Mutations in a nanobody modelled against a Bacteroides protein

The target was the pyridoxamine 5'-phosphate oxidase-like domain-containing protein from Bacteroides reticulotermitis.

Target sequence: MDSKKIFEKVMKESTQIALASLSTSDEVMKPNVRLMCFYYDFTTKKIYFCTFQNSPKMAEFEKNERVAFTTCPIEEHLAVRVEDAIIQRSSKSAMEVLEEISKKISMFDDIKSGDISNIIPYEISFDKIHLHAEHNYVVDLENS

Starting nanobody, numbered sequentially rather than by an antibody scheme: EVQLVESGGGLVQAGGSLRLSCVASGISLSDSFMAWYRQPPGNERDWVATIGDGYISYADSVKGRFTVSRDNAKNTLYLQMNSLEPEDTATYYCWDYDVAIWGQGTLVTVSS

Every structure and outcome here was computed, and none comes from a measurement.

The first variant had threonine in place of Ser30, proline in place of Gly52 and arginine in place of Tyr55, and it underperformed the starting nanobody in silico. Tyr55, in CDR2, had rested against target Ile111, Gly114, Asp115 and Ile119 and hydrogen bonded to the nearby backbone. Arginine exchanged this for a salt bridge to target Asp115 and a hydrogen bond to Ser117. Pro52 met target Phe52 more fully, while Thr30 in CDR1 made no lasting contact. The new polar contacts may have been a poor trade for the aromatic ring. The starting nanobody remained the parent sequence.

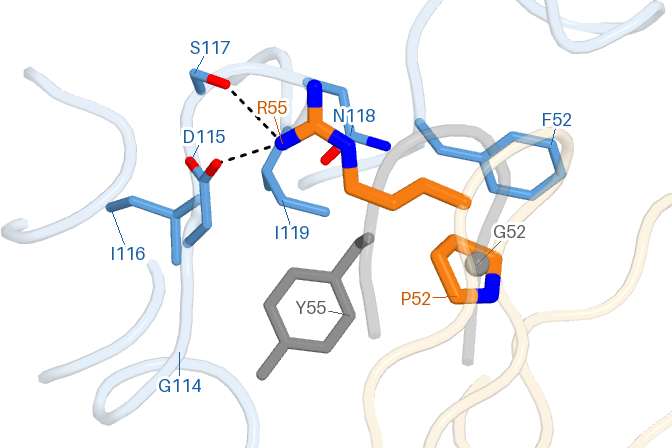
Arginine in place of Tyr55 and proline in place of Gly52 near target Phe52, Asp115 and Ser117, with old side chains gray, new ones orange and target residues blue. Each close-up shows one of several predicted models, with close polar atoms joined by dashes; the text counts only contacts that most of the models share.

With alanine in place of Gly52 and leucine in place of Ala100, predicted affinity was higher. Ala100 in CDR3 had only grazed target Gln16 and Cys37, whereas leucine lay against both and reached Ile105. Ala52 firmed up the CDR2 contact with target Phe52. Both mutations plausibly added nonpolar surface where the fit had been loose, though their contributions could not be separated. This variant became the parent sequence.

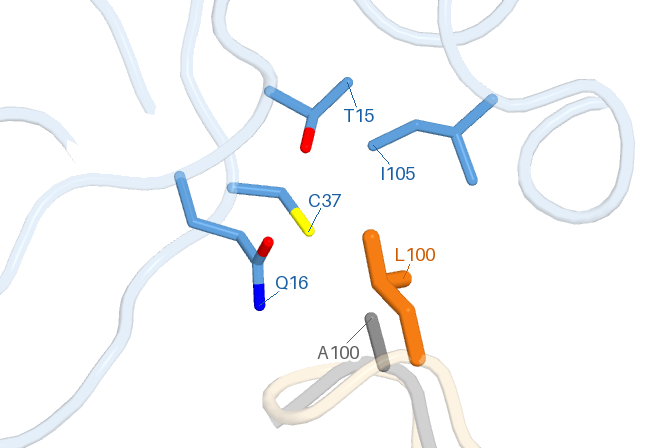
Leucine in place of Ala100, with target Thr15, Gln16, Cys37 and Ile105.

Phenylalanine in place of Asp31, valine in place of Tyr55 and phenylalanine in place of Leu100 were together computed to be strongly unfavorable. The variant could not be placed reliably on the target, so its contacts were unknown. In the parent sequence, Asp31 in CDR1 formed a salt bridge with target Lys57, and Tyr55 hydrogen bonded to the target backbone. Neither replacement side chain could supply those interactions, which may have contributed.

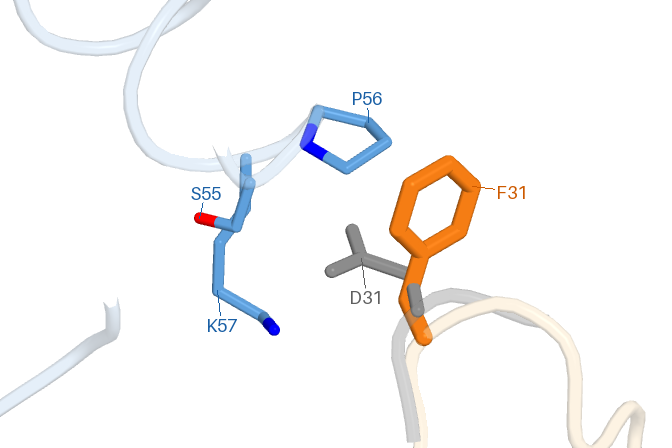
Phenylalanine in place of Asp31, overlaid on the parent's pose beside target Ser55, Pro56 and Lys57.

Tryptophan in place of Ala52, tried alone, lowered predicted affinity sharply. The indole kept contact with target Phe52 and extended to Ile119, but binder Asp31 lost its close fit and backbone hydrogen bonds with target Lys57. A large ring in this part of CDR2 apparently could not be housed without disturbing CDR1.

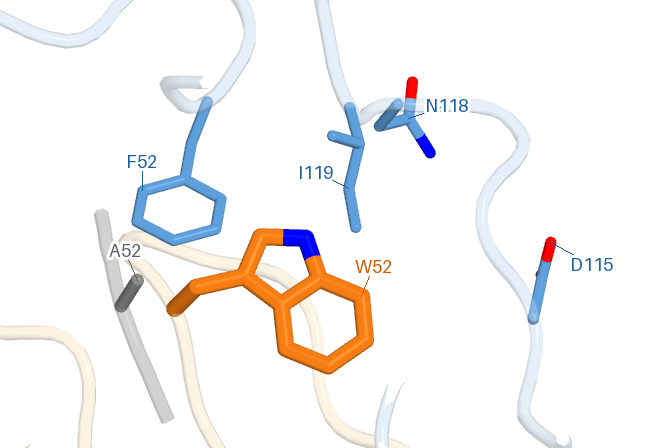
Tryptophan in place of Ala52, with target Phe52, Asp115, Asn118 and Ile119.

A variant with arginine in place of Tyr97 and threonine in place of Leu100 underperformed by a wide margin in silico. No dependable binding arrangement emerged. In the parent sequence these CDR3 residues covered a largely nonpolar surface, Tyr97 over target Met107, Phe108 and Ile111, and Leu100 over target Gln16, Cys37 and Ile105. A charged side chain and a small polar one probably suited it poorly.

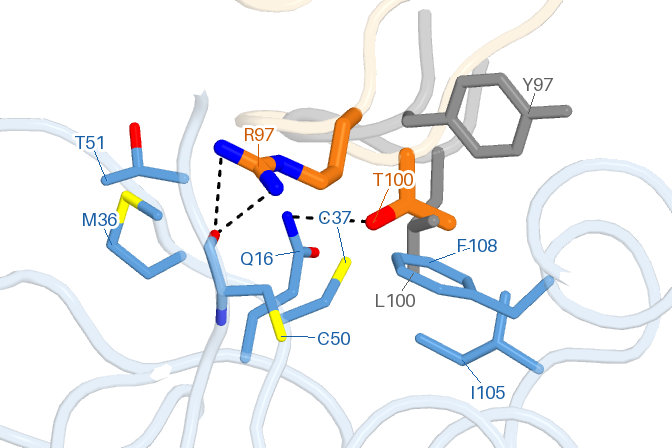
Arginine in place of Tyr97 and threonine in place of Leu100, with target Gln16, Cys37, Ile105 and Phe108.

Threonine in place of Ser32 had a positive predicted effect. The CDR1 serine had made no persistent target contact, and threonine only brushed target Phe52. Its neighbor Phe33 gained contact with target Thr51 and Ile119 while giving up Phe108, and binder Asp53 moved from target Ser55 to Phe52. The branched side chain may have helped position the loop, since its own contact explained little. The mutation was carried into the parent sequence.

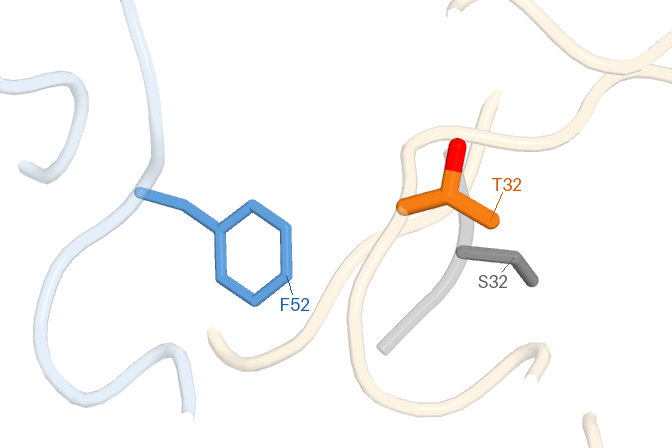
Threonine in place of Ser32, beside target Phe52.

Tyrosine in place of Thr50 and proline in place of Val99 made the modelled interface deteriorate severely, leaving no trustworthy pose. Thr50 in CDR2 had sat at the edge of target Asp110 and Ile111, where there may have been little room for a ring. Val99 in CDR3 had hydrogen bonded through its backbone to target Gln16. Proline lacks an amide hydrogen and restricts the backbone, so either mutation could have been responsible.

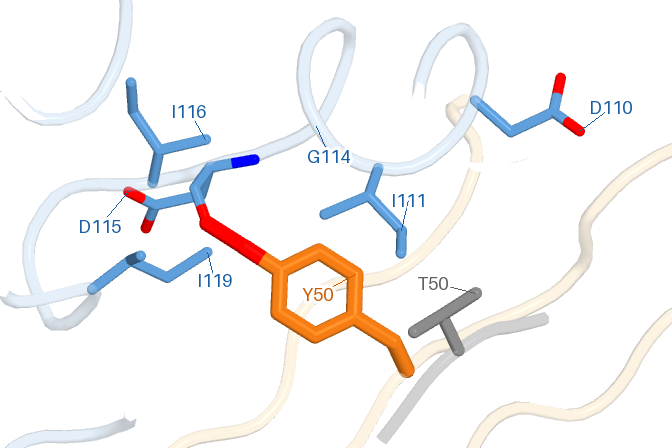
Tyrosine in place of Thr50, with target Asp110, Ile111, Gly114 and Ile119.

Predicted affinity was much lower with isoleucine in place of Thr32 and valine in place of Phe33. The phenyl ring had spanned target Thr51, Phe52, Ile111 and Ile119, but valine reached only Phe52, and Ile32 had no stable partner. Binder Tyr55 also lost its hydrogen bond to the backbone of target Asp110. Valine, although hydrophobic, seemed too short to fill this site.

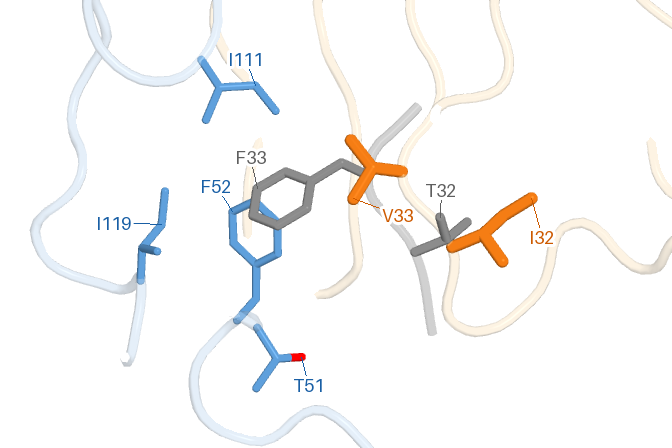
Valine in place of Phe33 and isoleucine in place of Thr32, with target Thr51, Phe52, Ile111 and Ile119.

The next variant carried aspartate in place of Ser30, glutamate in place of Gly54 and asparagine in place of Ser57, and it outperformed the parent sequence in silico. Ser57 in CDR2 had only skimmed the target. The longer amide of asparagine hydrogen bonded to target Ser113 and the backbone of Asp110, and the residue lay against Gly114. Asp30 settled onto target Pro56, while Glu54 gave up the glycine's backbone hydrogen bond to target Asn118. Asn57 offered the most visible explanation but was not tested alone. All three mutations joined the parent sequence.

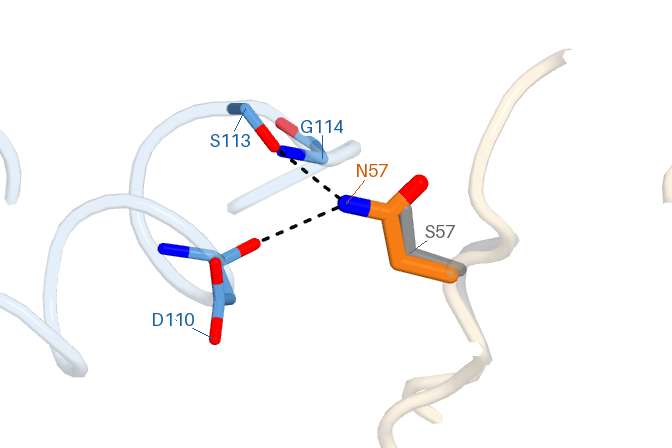
Asparagine in place of Ser57, with target Asp110, Ser113 and Gly114.

For glutamate in place of Tyr97 with serine in place of Val99, the predicted effect was strongly negative. Glu97 kept target Phe108 and found new contacts at Gln16, Met36 and Cys37, but abandoned Met107, Ile111 and the tyrosine's hydrogen bond to Asp110. Ser99 lost the valine's contact with target Leu35 and its backbone bond to Gln16, and binder Leu100 came away from Gln16 and Cys37. New hydrogen bonds apparently did not make up for the lost nonpolar cover.

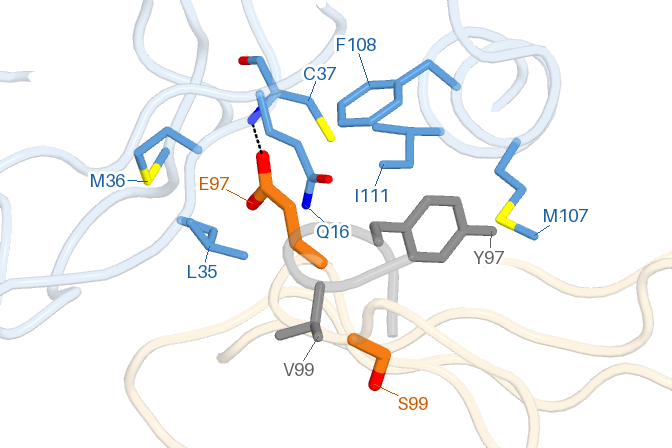
Glutamate in place of Tyr97 and serine in place of Val99, with target Gln16, Leu35, Cys37, Met107 and Phe108.

Leucine in place of Phe33, serine in place of Ala52 and histidine in place of Asn57 were computed to be highly unfavorable as a set. Of the phenylalanine's target partners, leucine retained only Ile111. Histidine stayed against target Gly114 without the asparagine's hydrogen bonds, while Ser52 still met target Phe52. Binder Tyr55 also withdrew from target Ile111 and Ile119. The contacts pointed to positions 33 and 57 more than to 52.

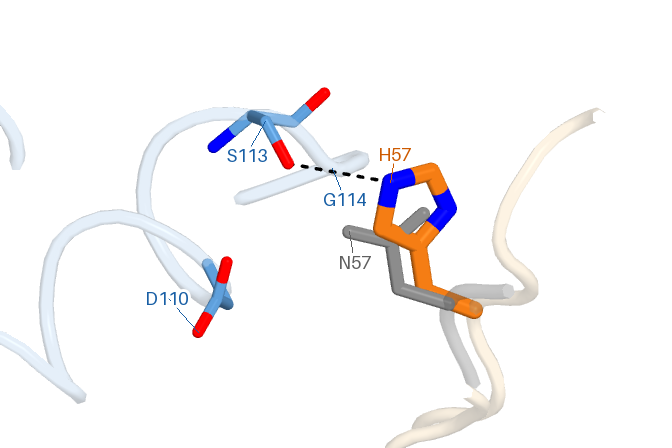
Histidine in place of Asn57, with target Asp110, Ser113 and Gly114.

With phenylalanine in place of both Asp31 and Tyr97, the modelled interface deteriorated greatly. Phe31 lay along target Phe52, Ser55 and Pro56 but lost every interaction with Lys57. Phe97 preserved the nonpolar contacts of tyrosine and, lacking the hydroxyl, dropped the hydrogen bond to target Asp110. Binder Tyr55 and Asn57 lost their bonds to that residue's backbone too. Extra aromatic contact seemed no substitute for these polar links.

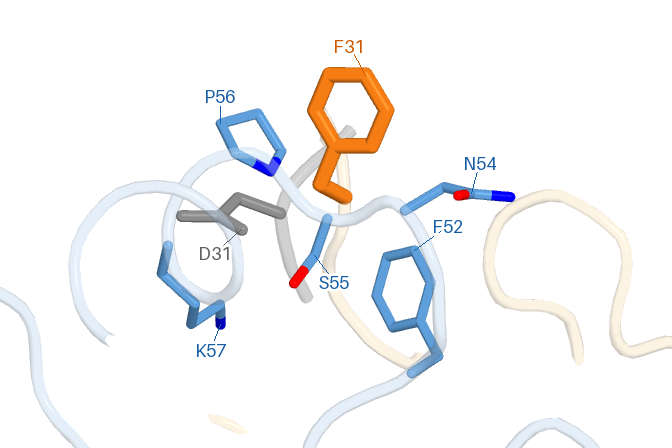
Phenylalanine in place of Asp31, with target Phe52, Ser55, Pro56 and Lys57.

Phenylalanine in place of Thr32 and glutamate in place of Asp98 gave far lower predicted affinity. Phe32 found no regular partner on the target. Glu98 in CDR3 kept the backbone hydrogen bond to target Gln16 but left Met36. Meanwhile binder Asp31 lost contact with target Pro56 and its backbone bonds with Lys57. Bulk at position 32 may have displaced its neighbor, though the longer acid could also have played a part.

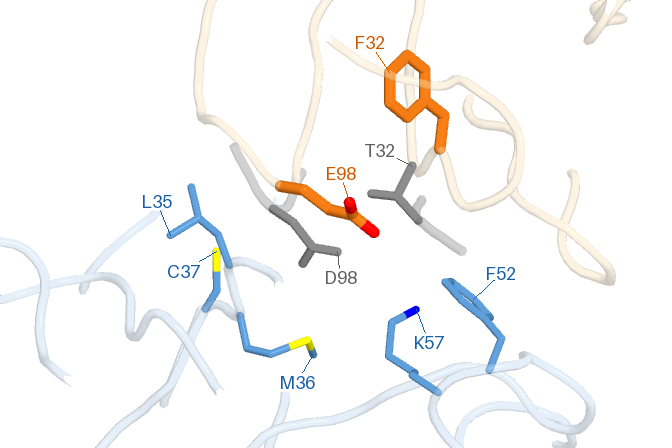
Glutamate in place of Asp98 and phenylalanine in place of Thr32, with target Met36, Phe52 and Lys57.

A variant combining tryptophan in place of Phe33, arginine in place of Tyr97 and serine in place of Asp98 heavily underperformed in silico. The nanobody shifted on the target. Trp33 added target Cys50 and Phe108 to the old contacts, but Arg97 left target Met107 and Ile111 and brought its positive charge close to Lys57. Ser98 lost target Met36, and the backbone bonds between binder Asp31 and Lys57 disappeared. Repulsion and crowding were both plausible causes.

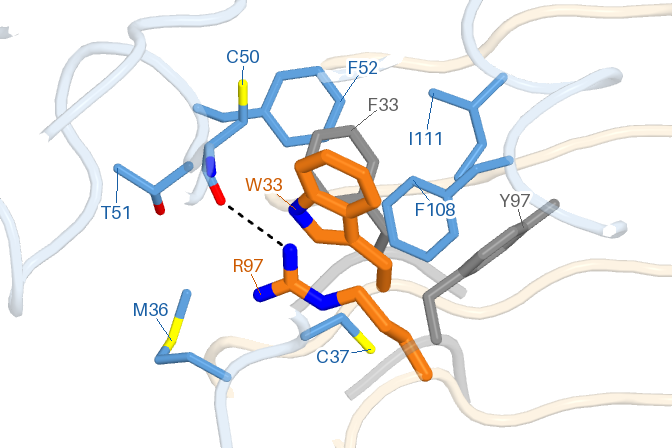
Tryptophan in place of Phe33 and arginine in place of Tyr97, with target Cys37, Cys50, Phe52, Phe108 and Ile111.

Tyrosine in place of Asp31 with phenylalanine in place of Leu100 had a large negative predicted effect. Tyr31 retained target Pro56 and a backbone hydrogen bond to Lys57, but not the salt bridge. Phe100 kept the leucine's partners and added target Thr15, yet neighboring Val99 lost its backbone bond to target Gln16. The missing charge fitted the earlier results at position 31, although a cost from the larger ring at 100 could not be excluded.

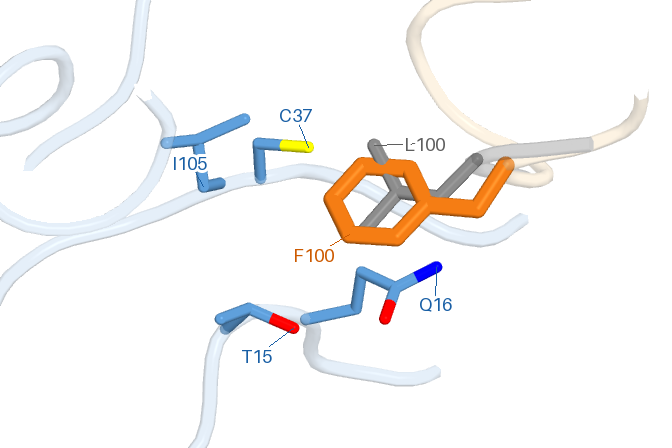
Phenylalanine in place of Leu100, with target Thr15, Gln16, Cys37 and Ile105.

Leucine in place of Tyr97, as a single mutation, was computed to be unfavorable. Leucine still touched target Phe108 and Ile111 but neither reached Met107 nor bonded to Asp110. The setback was smaller than in the variants with a charge here, though those carried other mutations. Hydrophobicity therefore seemed to supply only part of what tyrosine offered.

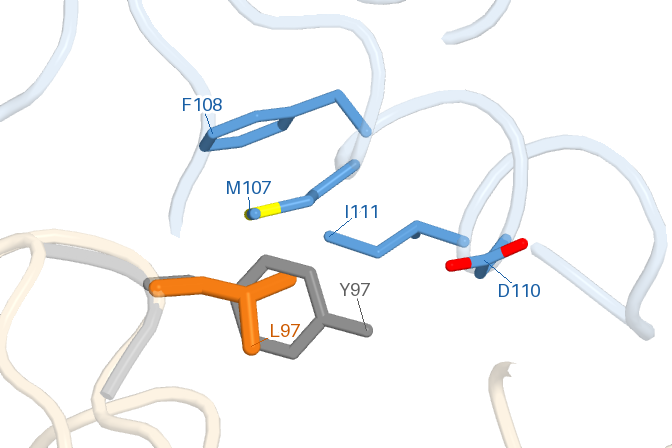
Leucine in place of Tyr97, with target Met107, Phe108, Asp110 and Ile111.

With glutamate in place of Phe33 and proline in place of Val99, predicted affinity was much lower. The nanobody adopted a different pose, in which Glu33 touched target Phe52 and formed a salt bridge with Lys57, away from Thr51, Ile111 and Ile119. Pro99 kept neither of the valine's partners, target Gln16 and Leu35. Losing the ring and the CDR3 backbone bond together probably undermined the original arrangement.

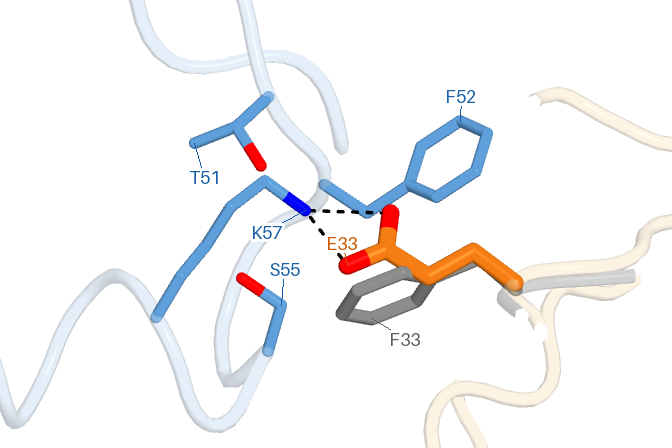
Glutamate in place of Phe33, with the parent overlaid on the variant's pose near target Thr51, Phe52, Ser55 and Lys57.

Glutamate in place of Asp30, asparagine in place of Asp31 and threonine in place of Tyr55 caused a steep deterioration of the modelled interface. Glu30 slipped off target Pro56. Asn31, close to aspartate in shape but neutral, kept Pro56 and a backbone bond to target Lys57 without the salt bridge. Thr55 contacted target Asp115 and Asn118 but no longer covered Ile111, Gly114 or Ile119. Binder Asn57 and Tyr97 also lost their hydrogen bonds to target Asp110. The lost charge and the lost ring may each have mattered.

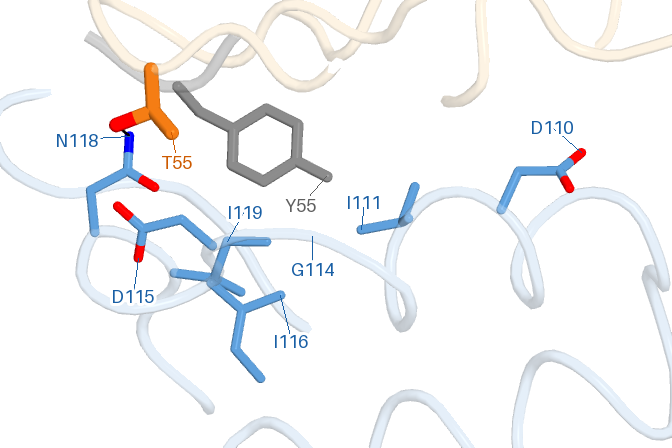
Threonine in place of Tyr55, with target Asp110, Ile111, Asp115, Asn118 and Ile119.

The best design was the parent sequence carrying Asp30, Thr32, Ala52, Glu54, Asn57 and Leu100. It far outperformed the starting nanobody in silico, and its interface was predicted with confidence.

Final sequence: EVQLVESGGGLVQAGGSLRLSCVASGISLDDTFMAWYRQPPGNERDWVATIADEYINYADSVKGRFTVSRDNAKNTLYLQMNSLEPEDTATYYCWDYDVLIWGQGTLVTVSS

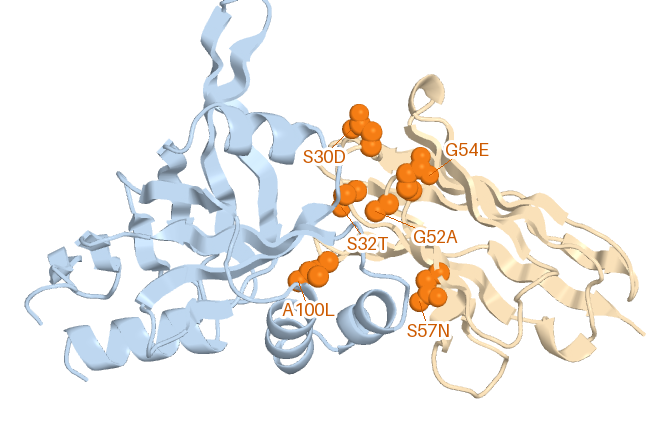
The whole final complex, with the target pale blue, the binder pale orange and the side chains that differ from the start as orange spheres.

Overall, the predictions favored a binder that covered the target's nonpolar surface with aromatic rings. Phe33 lay against target Thr51, Phe52, Ile111 and Ile119, Tyr55 against Ile111 and the following loop, and Tyr97 against the helical Met107, Phe108 and Ile111, with both tyrosines adding hydrogen bonds. Binder Tyr37, Trp47 and Trp95 also met the target at Met107 or Asp110 but were never varied. Around this core, the favored design had aspartate at 31 for target Lys57, asparagine at 57 for target Asp110 and Ser113, and backbone hydrogen bonds from Asp98 and Val99 to target Gln16.

Predicted gains came with moderate enlargements, including threonine at 32, alanine at 52 and leucine at 100. The predictions argued most directly against tryptophan at 52 and leucine at 97. On the less certain evidence of combined mutations, they also favored avoiding a neutral residue at 31, bulk at 32, loss of the ring at 33 or 55, a charge at 97 and proline at 99.